Minibinder design against a Burkholderiales thioredoxin domain-containing protein

The target was a thioredoxin domain-containing protein from Burkholderiales, and the sequence used may be one domain of it.

Target sequence: MASQPASRHAPRPVSGPTSGPDSMDRRAWCRAAAALAMGAPLAAANAAGGARNMPALGEPLTLPDVPLLDGGTFRAAQAQGQVLVVYWWASWCPFCAQVTPSIQKLWRDHRAQGLQVLGLSIDQDIAAAKTYRAEHGYDFPSGWVSPALNASLPKPKGLPVTLARDRQGKVAALELGQLFPEDVEQLARFLRA

Starting binder, 63 residues: MSEIYEEIWSRALRMARGLSSKEERRRLFELMAENEDDDFVRFVERQYREHPGERPQHRPFSQ

This is the structural model for those sequences.
């Protein structure tokens, strides 16, 4: 038997992104760009769509520390080994009213078993984001997409967007738009992977 | 006021009432992704202000 499958250099190492660059880390990104159904010239190059700029399934996702809207800091090191659900939202988003309650419940029900939530508001007005959370009793951890964060983890176009990172730090799910409560609850399945 | 913003808003209200299919949800996400700008945000905020009874309820989508 070969001592190592070719996958040692595949996009599934347990460690972070210190692996040398290879086409596998960019392959989902490249396929996403190519799969934009580019019947029109250069349209995909000028359009920032939701999934096109999101991390690809199976790729490692590294986050910086993120200041939280309600005070405190999401510490990336403390999320290692946890299932991390990243949830992009905005106070003006009409669709978020139906998904955010399920995100809140997911976090409250599973945080003791190692499920962490990081919301990321794309509101330009941070005060609106804070007021929205207070008005609706949302207390899952949430920051916002600052210019610095946007540089390393660009905000999506279109909301809401829900991403799950498994305990090994790899993107395990990416959901665009409205989700049923059972779709959100199913993200807890990664606690047992 | 753009006809596309009105279309997005109309679809959002249908979704809030649980009247949307999987295909409609995907289409709405695509429309929002293509048209989300400052004018759209201002349009939505005006709808909430002028039509407070149409603001989506904060309850999980069912069915």
């Amino acid at each position: 038997m070969a001592s190592q499958p070719a996958s040692r250099h595949a996009p599934r190492p347990v460690s972070g992104p210190t692996s040398g660059p290879d086409s596998m880390d960019r392959r989902a990104w490249c396929r996403a760009a190519a799969a934009l159904a580019m019947g029109a010239p250069l349209a995909a190059a000028n359009a920032a769509g939701g999934a096109r700029n999101m991390p690809a399934l199976g790729e490692p996702l590294t986050l910086p520390d993120v200041p939280l809207l309600d005070g405190g800091t999401f510490r990336a090191a403390q999320a290692q080994g946890q299932v991390l659900v990243v949830y992009w939202w905005a106070s003006w988003c009409p669709f978020c009213a139906q998904v955010t309650p399920s995100i809140q419940k997911l976090w409250r029900d599973h945080r003791a078993q190692g499920l962490q939530v990081l919301g990321l508001s794309i509101d330009q007005d941070i005060a609106a984001a804070k007021t929205y959370r207070a008005e609706h009793g949302y207390d899952f951890p949430s920051g916002w997409v600052s210019p610095a964060l946007n540089a390393s983890l660009p905000k999506p176009k279109g909301l809401p967007v829900t991403l799950a990172r498994d305990r090994q730090g790899k993107v395990a799910a990416l959901e665009l738009g409205q989700l049923f409560p059972e779709d959100v609850e199913q993200l807890a399945r990664f606690l047992r992977a | 006021m753009s006809e596309i913003y009105e279309e997005i808003w109309s679809r959002a209200l249908r979704m809030a009432r649980g009247l949307s299919s999987k295909e409609e949800r995907r289409r709405l996400f695509e429309l929002m992704a293509e048209n989300e700008d400052d004018d759209f945000v201002r349009f939505v905020e005006r709808q909430y202000r002028e039509h407070p009874g149409e603001r989506p309820q904060h309850r999980p989508f069912s069915q």

The site centred on the target's Trp92, Pro94 and Phe95, flanked by loops around Gly158 and Gln178. Structures and outcomes here were all computed, and no affinity was measured. Each round made one replacement in the running best, initially the starting binder.

In the first round, H58I was predicted to bind worse. His58, in the binder's tail, had rested against the target's Ala97, Tyr132, His136 and Tyr138, hydrogen bonding to the latter two. Isoleucine's side chain cannot make such bonds, which may explain why the variant had no reliable placement.

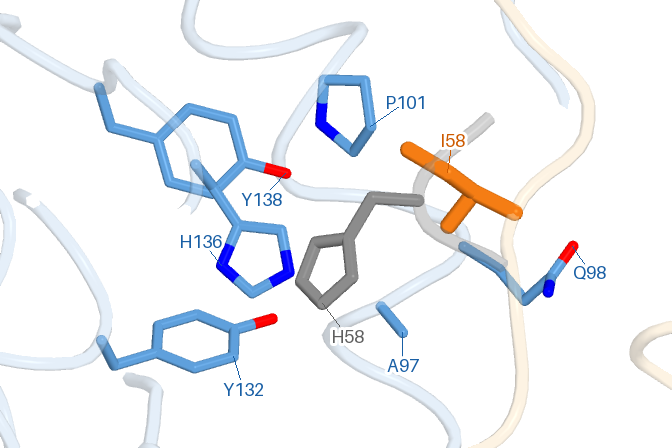
H58I near the target's Tyr132, His136 and Tyr138, with the old side chain gray, the new one orange and target residues blue. These views use one predicted model apiece and draw its polar contacts as dashes; a bond that most other predictions lack is treated as absent in the text.

F29L was expected to hurt badly. Phe29, on the binder's second helix, had lain against target residues including Gly158, Leu159, Val161, Leu176 and Gly177. The variant's position was uncertain. Leucine is hydrophobic too, but perhaps could not cover this patch as a flat ring did.

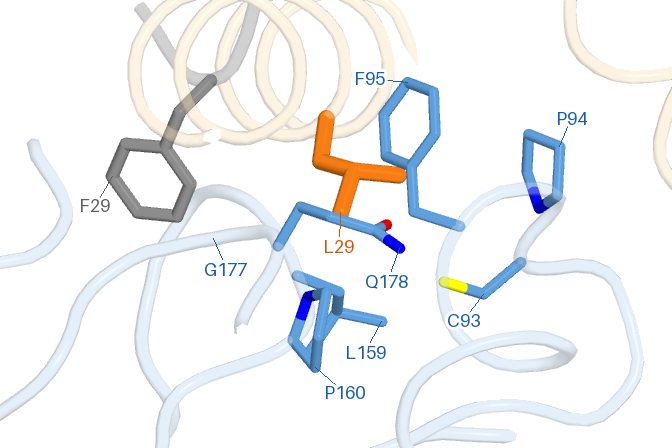
F29L overlaid on the earlier pose, near the target's Phe95, Leu159 and Gly177.

F29R was also predicted to bind far worse, again without a dependable pose. Arginine removed the ring and brought a flexible, charged side chain to a largely nonpolar patch, probably a poor match.

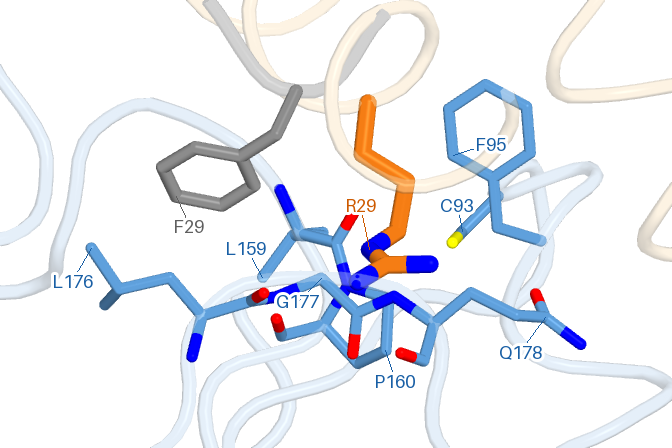
F29R overlaid on the earlier pose, near the target's Phe95, Leu159 and Leu176.

K22R was predicted to bind better and became the running best. Lys22, on the second helix, had made no lasting contact, whereas arginine lay against the target's Phe180 and formed a salt bridge with Asp183. Its longer reach and flat charged group may have suited that pairing, though contacts also changed along the first helix and tail.

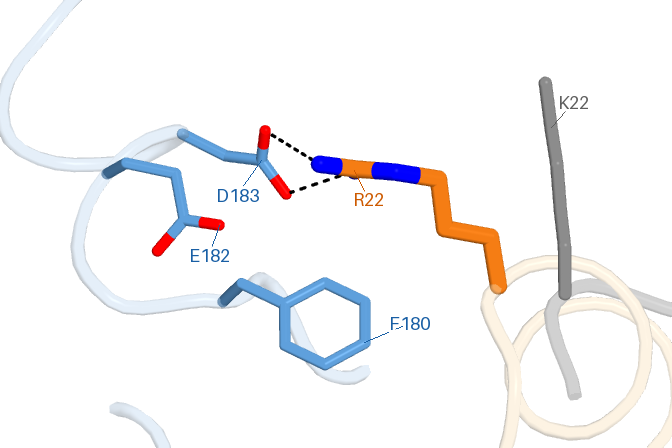
K22R beside the target's Phe180, Glu182 and Asp183.

F29Y was expected to help greatly, and it joined K22R in the running best. The binder shifted: the ring kept the target's Gly158 and Gly177, left Leu159, Val161 and Leu176, and reached Phe95. Binder residues Met15 and Met32 gained contact with Pro94, and Glu36 with Ile122, while Ile8, Trp9 and Ala12 lost their hold on Pro94 or Phe95. Tyrosine kept the ring that leucine and arginine lacked. No hydrogen bond from its hydroxyl appeared, so the gain may have come from the new seating.

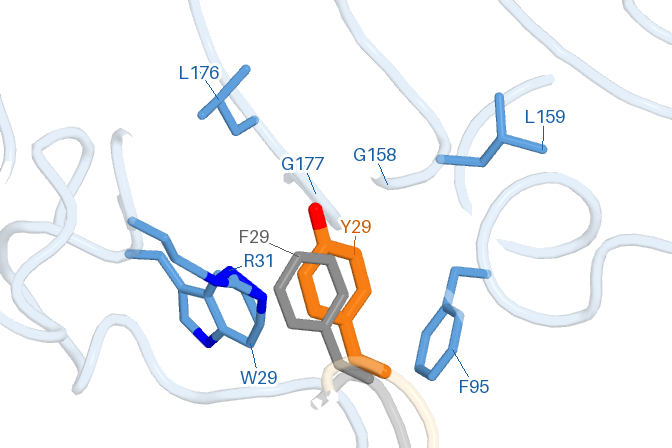
F29Y with the old binder overlaid on the new pose, near the target's Phe95, Gly158 and Gly177.

With E36L, the design was predicted to bind much worse. Glu36, in the loop after the second helix, had formed a salt bridge with the target's Lys155 and hydrogen bonds with Lys157 and the Gly158 backbone. Leucine touched Trp92, Ile122, Lys157 and Gly158, but the polar links disappeared and the binder moved. The binder's Asp38 took up Lys155, apparently without making up the loss.

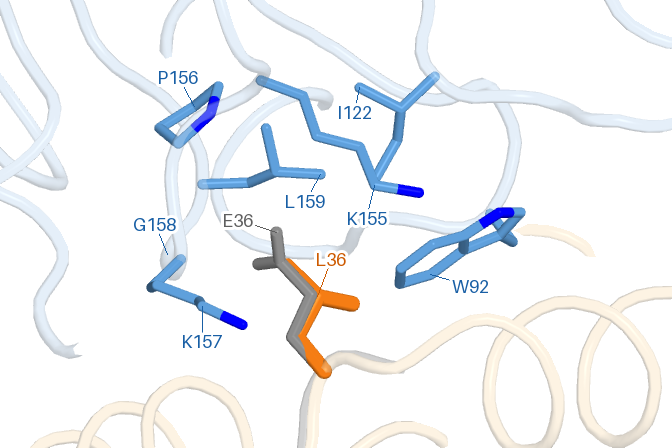
E36L among the target's Trp92, Ile122, Lys155, Lys157 and Gly158.

E45S was expected to hurt severely. Glu45, on the third helix, had lain along the target's Asp123 to Asp125 and hydrogen bonded to the backbone of Gln124 and Asp125. Serine removed a negative charge near Asp123, yet left no trustworthy pose. It was probably too short to reach those backbone groups.

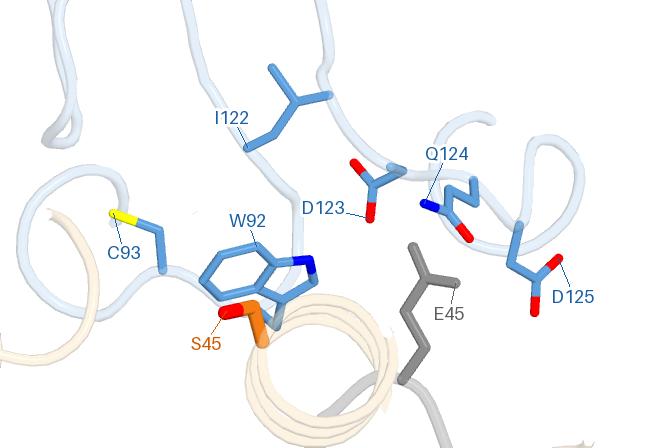
E45S overlaid on the earlier pose, near the target's Asp123, Gln124 and Asp125.

R42N was predicted to make little difference and was not kept. Arg42, on the third helix, had only grazed the target's Gln124. Asparagine hydrogen bonded to it, but a bond at the rim may gain little over bonding to water.

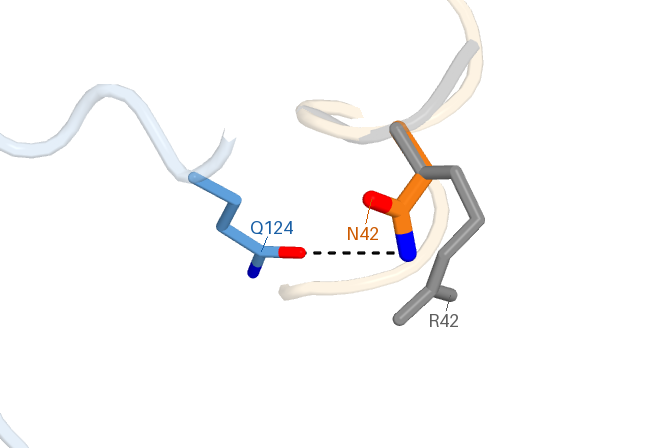
R42N beside the target's Gln124.

P56A was predicted to bind far worse. Pro56, in the tail, had nestled against the target's Trp92, Cys93 and Pro94, and the alanine variant could not be placed with confidence. Proline's ring likely supplied both a close fit and stiffness in the loop.

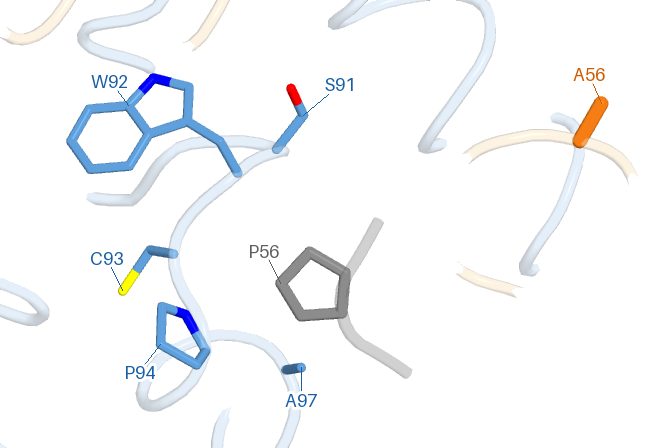
P56A overlaid on the earlier pose, near the target's Trp92, Cys93 and Pro94.

R59Q left predicted binding about the same and was set aside. Arg59, also in the tail, had hydrogen bonded to the target's Gln98 through its own backbone, while glutamine simply leaned against Gln98. The arginine side chain seemed to contribute little.

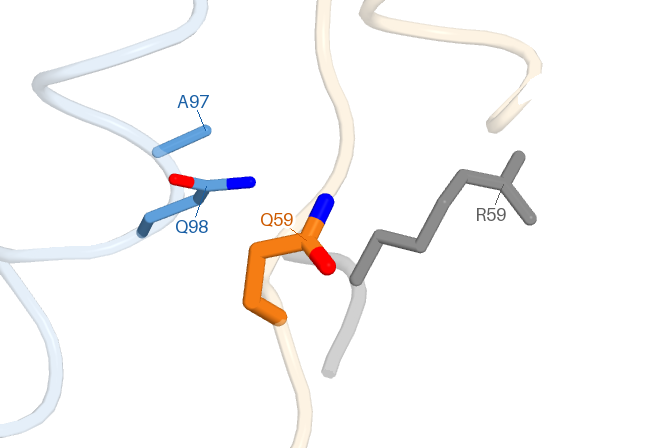
R59Q beside the target's Ala97 and Gln98.

R49D was expected to hurt considerably. Arg49, on the third helix, had formed a salt bridge with the target's Asp125. Aspartate, shorter and opposite in charge, found no stable partner and may have been repelled. The binder shifted, regaining the Ile8, Trp9 and Ala12 contacts seen before F29Y and losing that of Tyr29 with the target's Phe95.

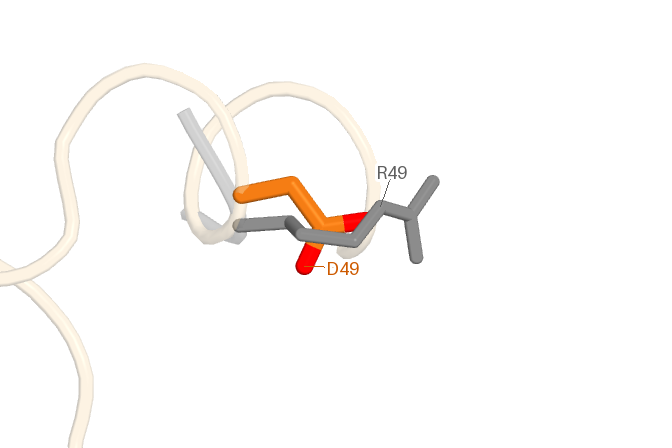
R49D with the old binder overlaid on the new pose, and no target residue near enough to draw.

L28I, though conservative, was predicted to bind much worse. Both side chains at this second-helix position touched the target's Phe95, so that contact did not explain the result. The binder shifted with the same exchange of contacts as for R49D. Isoleucine branches closer to the backbone, which may have disturbed a tight fit.

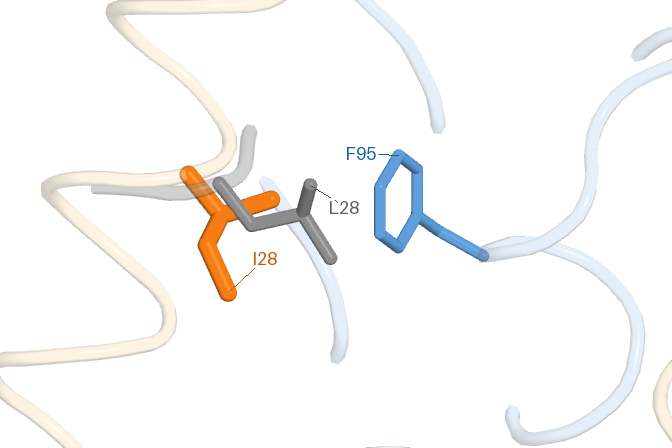
L28I with the old binder overlaid on the new pose, beside the target's Phe95.

R59H was expected neither to help nor to hurt much, and was not adopted. Histidine lost the backbone bond to the target's Gln98 and made no persistent contact. Together with R59Q, this suggested a tolerant position.

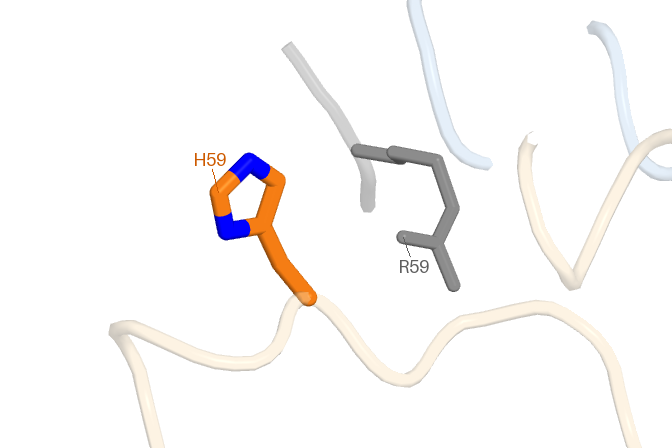
R59H with the old binder overlaid on the new pose, and no target residue near enough to draw.

E36V was predicted to bind far worse. Valine touched only the target's Lys157 and Gly158, giving up glutamate's salt bridge and hydrogen bonds. The binder moved, and its Met32 left Trp92 and Pro94. The failure of two hydrophobic side chains here pointed to a need for glutamate's polar links.

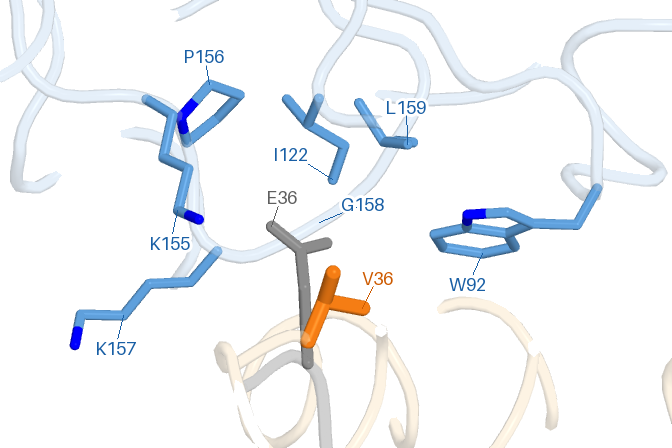
E36V near the target's Lys155, Lys157 and Gly158.

L28F was expected to hurt a great deal. The larger ring reached the target's Pro94 as well as Phe95, but the binder shifted, with Met15 losing both residues and Tyr29 losing Phe95. Taken with L28I, this suggested that leucine's particular shape mattered more than added hydrophobic surface.

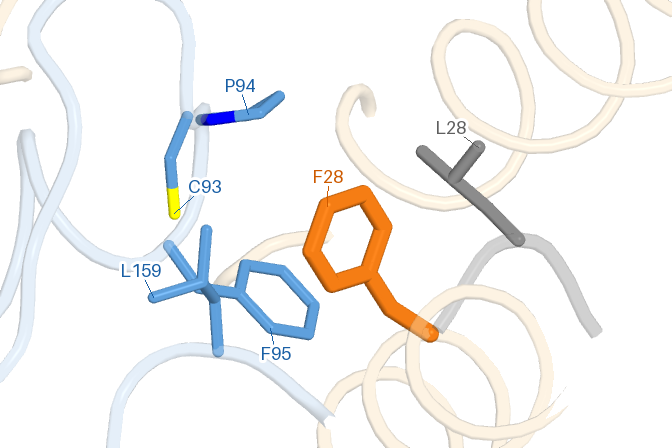
L28F beside the target's Pro94 and Phe95.

R22N was predicted to bind about as well as the running best, which stayed unchanged. Since the F29Y shift, the binder's Arg22 had rested on the target's Asp22, without its Asp183 salt bridge. Asparagine merely brushed the target's Pro21 and Asp25. Arginine's earlier benefit therefore seemed tied to the earlier pose.

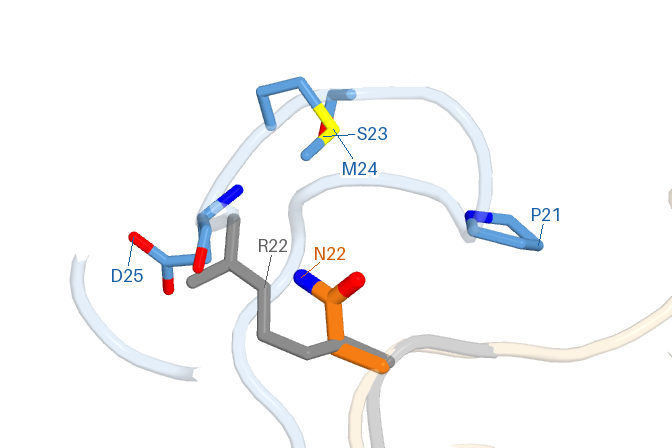
R22N with the old binder overlaid on the new pose, near the target's Pro21 and Asp25.

Y48K was predicted to bind substantially worse. Tyr48, on the third helix, had lain against the target's Trp92. Lysine hydrogen bonded to the Ser91 backbone instead, and the binder shifted, parting Tyr29 from Phe95 and Glu36 from Ile122. That bond was probably a poor substitute for aromatic packing.

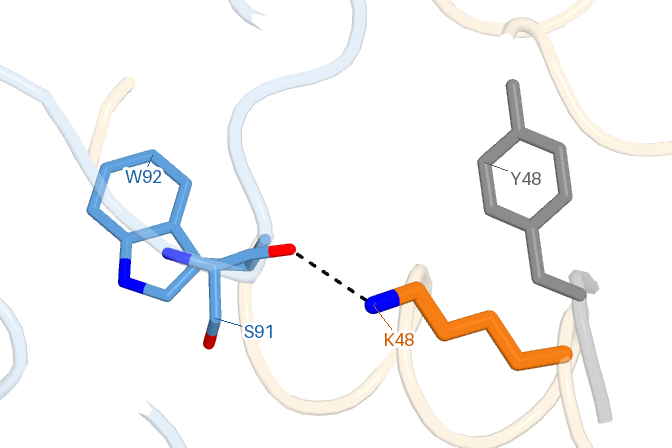
Y48K with the old binder overlaid on the new pose, beside the target's Ser91 and Trp92.

The best design overall was K22R+F29Y, predicted to bind far better than the starting binder, with a confidently modelled interface.

Final sequence: MSEIYEEIWSRALRMARGLSSREERRRLYELMAENEDDDFVRFVERQYREHPGERPQHRPFSQ

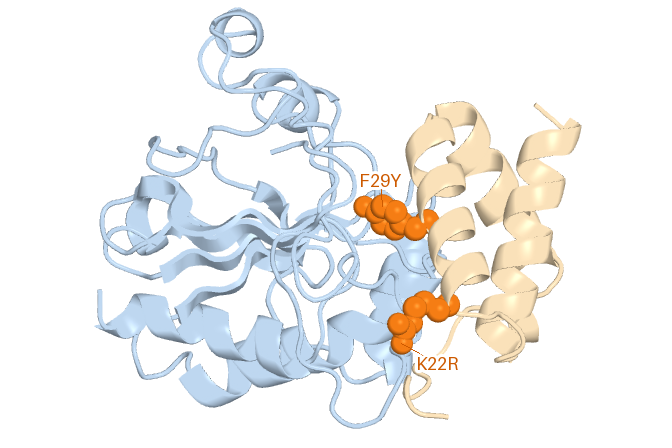
The whole final complex, with the target pale blue, the binder pale orange and the side chains changed from the start as orange spheres.

The predictions favored a binder that closely covered the target's Trp92, Pro94 and Phe95. That meant an aromatic ring at binder position 29, preferably tyrosine, with leucine at 28, tyrosine at 48 and proline at 56. Met15, Met32, Phe40, Val41 and Val44 completed this cover but were not varied. Around it, the predictions favored polar side chains with enough reach: binder Glu36 for the target's Lys155 and Gly158 backbone, Glu45 for the Gln124 and Asp125 backbone, and Arg49 for the Asp125 charge. Binder His58 was preferred to isoleucine in the starting pose, while positions 42, 59 and, in the final pose, 22 tolerated the replacements tried. The changes to avoid were removing the rings at 29, 48 or 56, reshaping Leu28, making 36 hydrophobic, shortening 45 and reversing the charge at 49.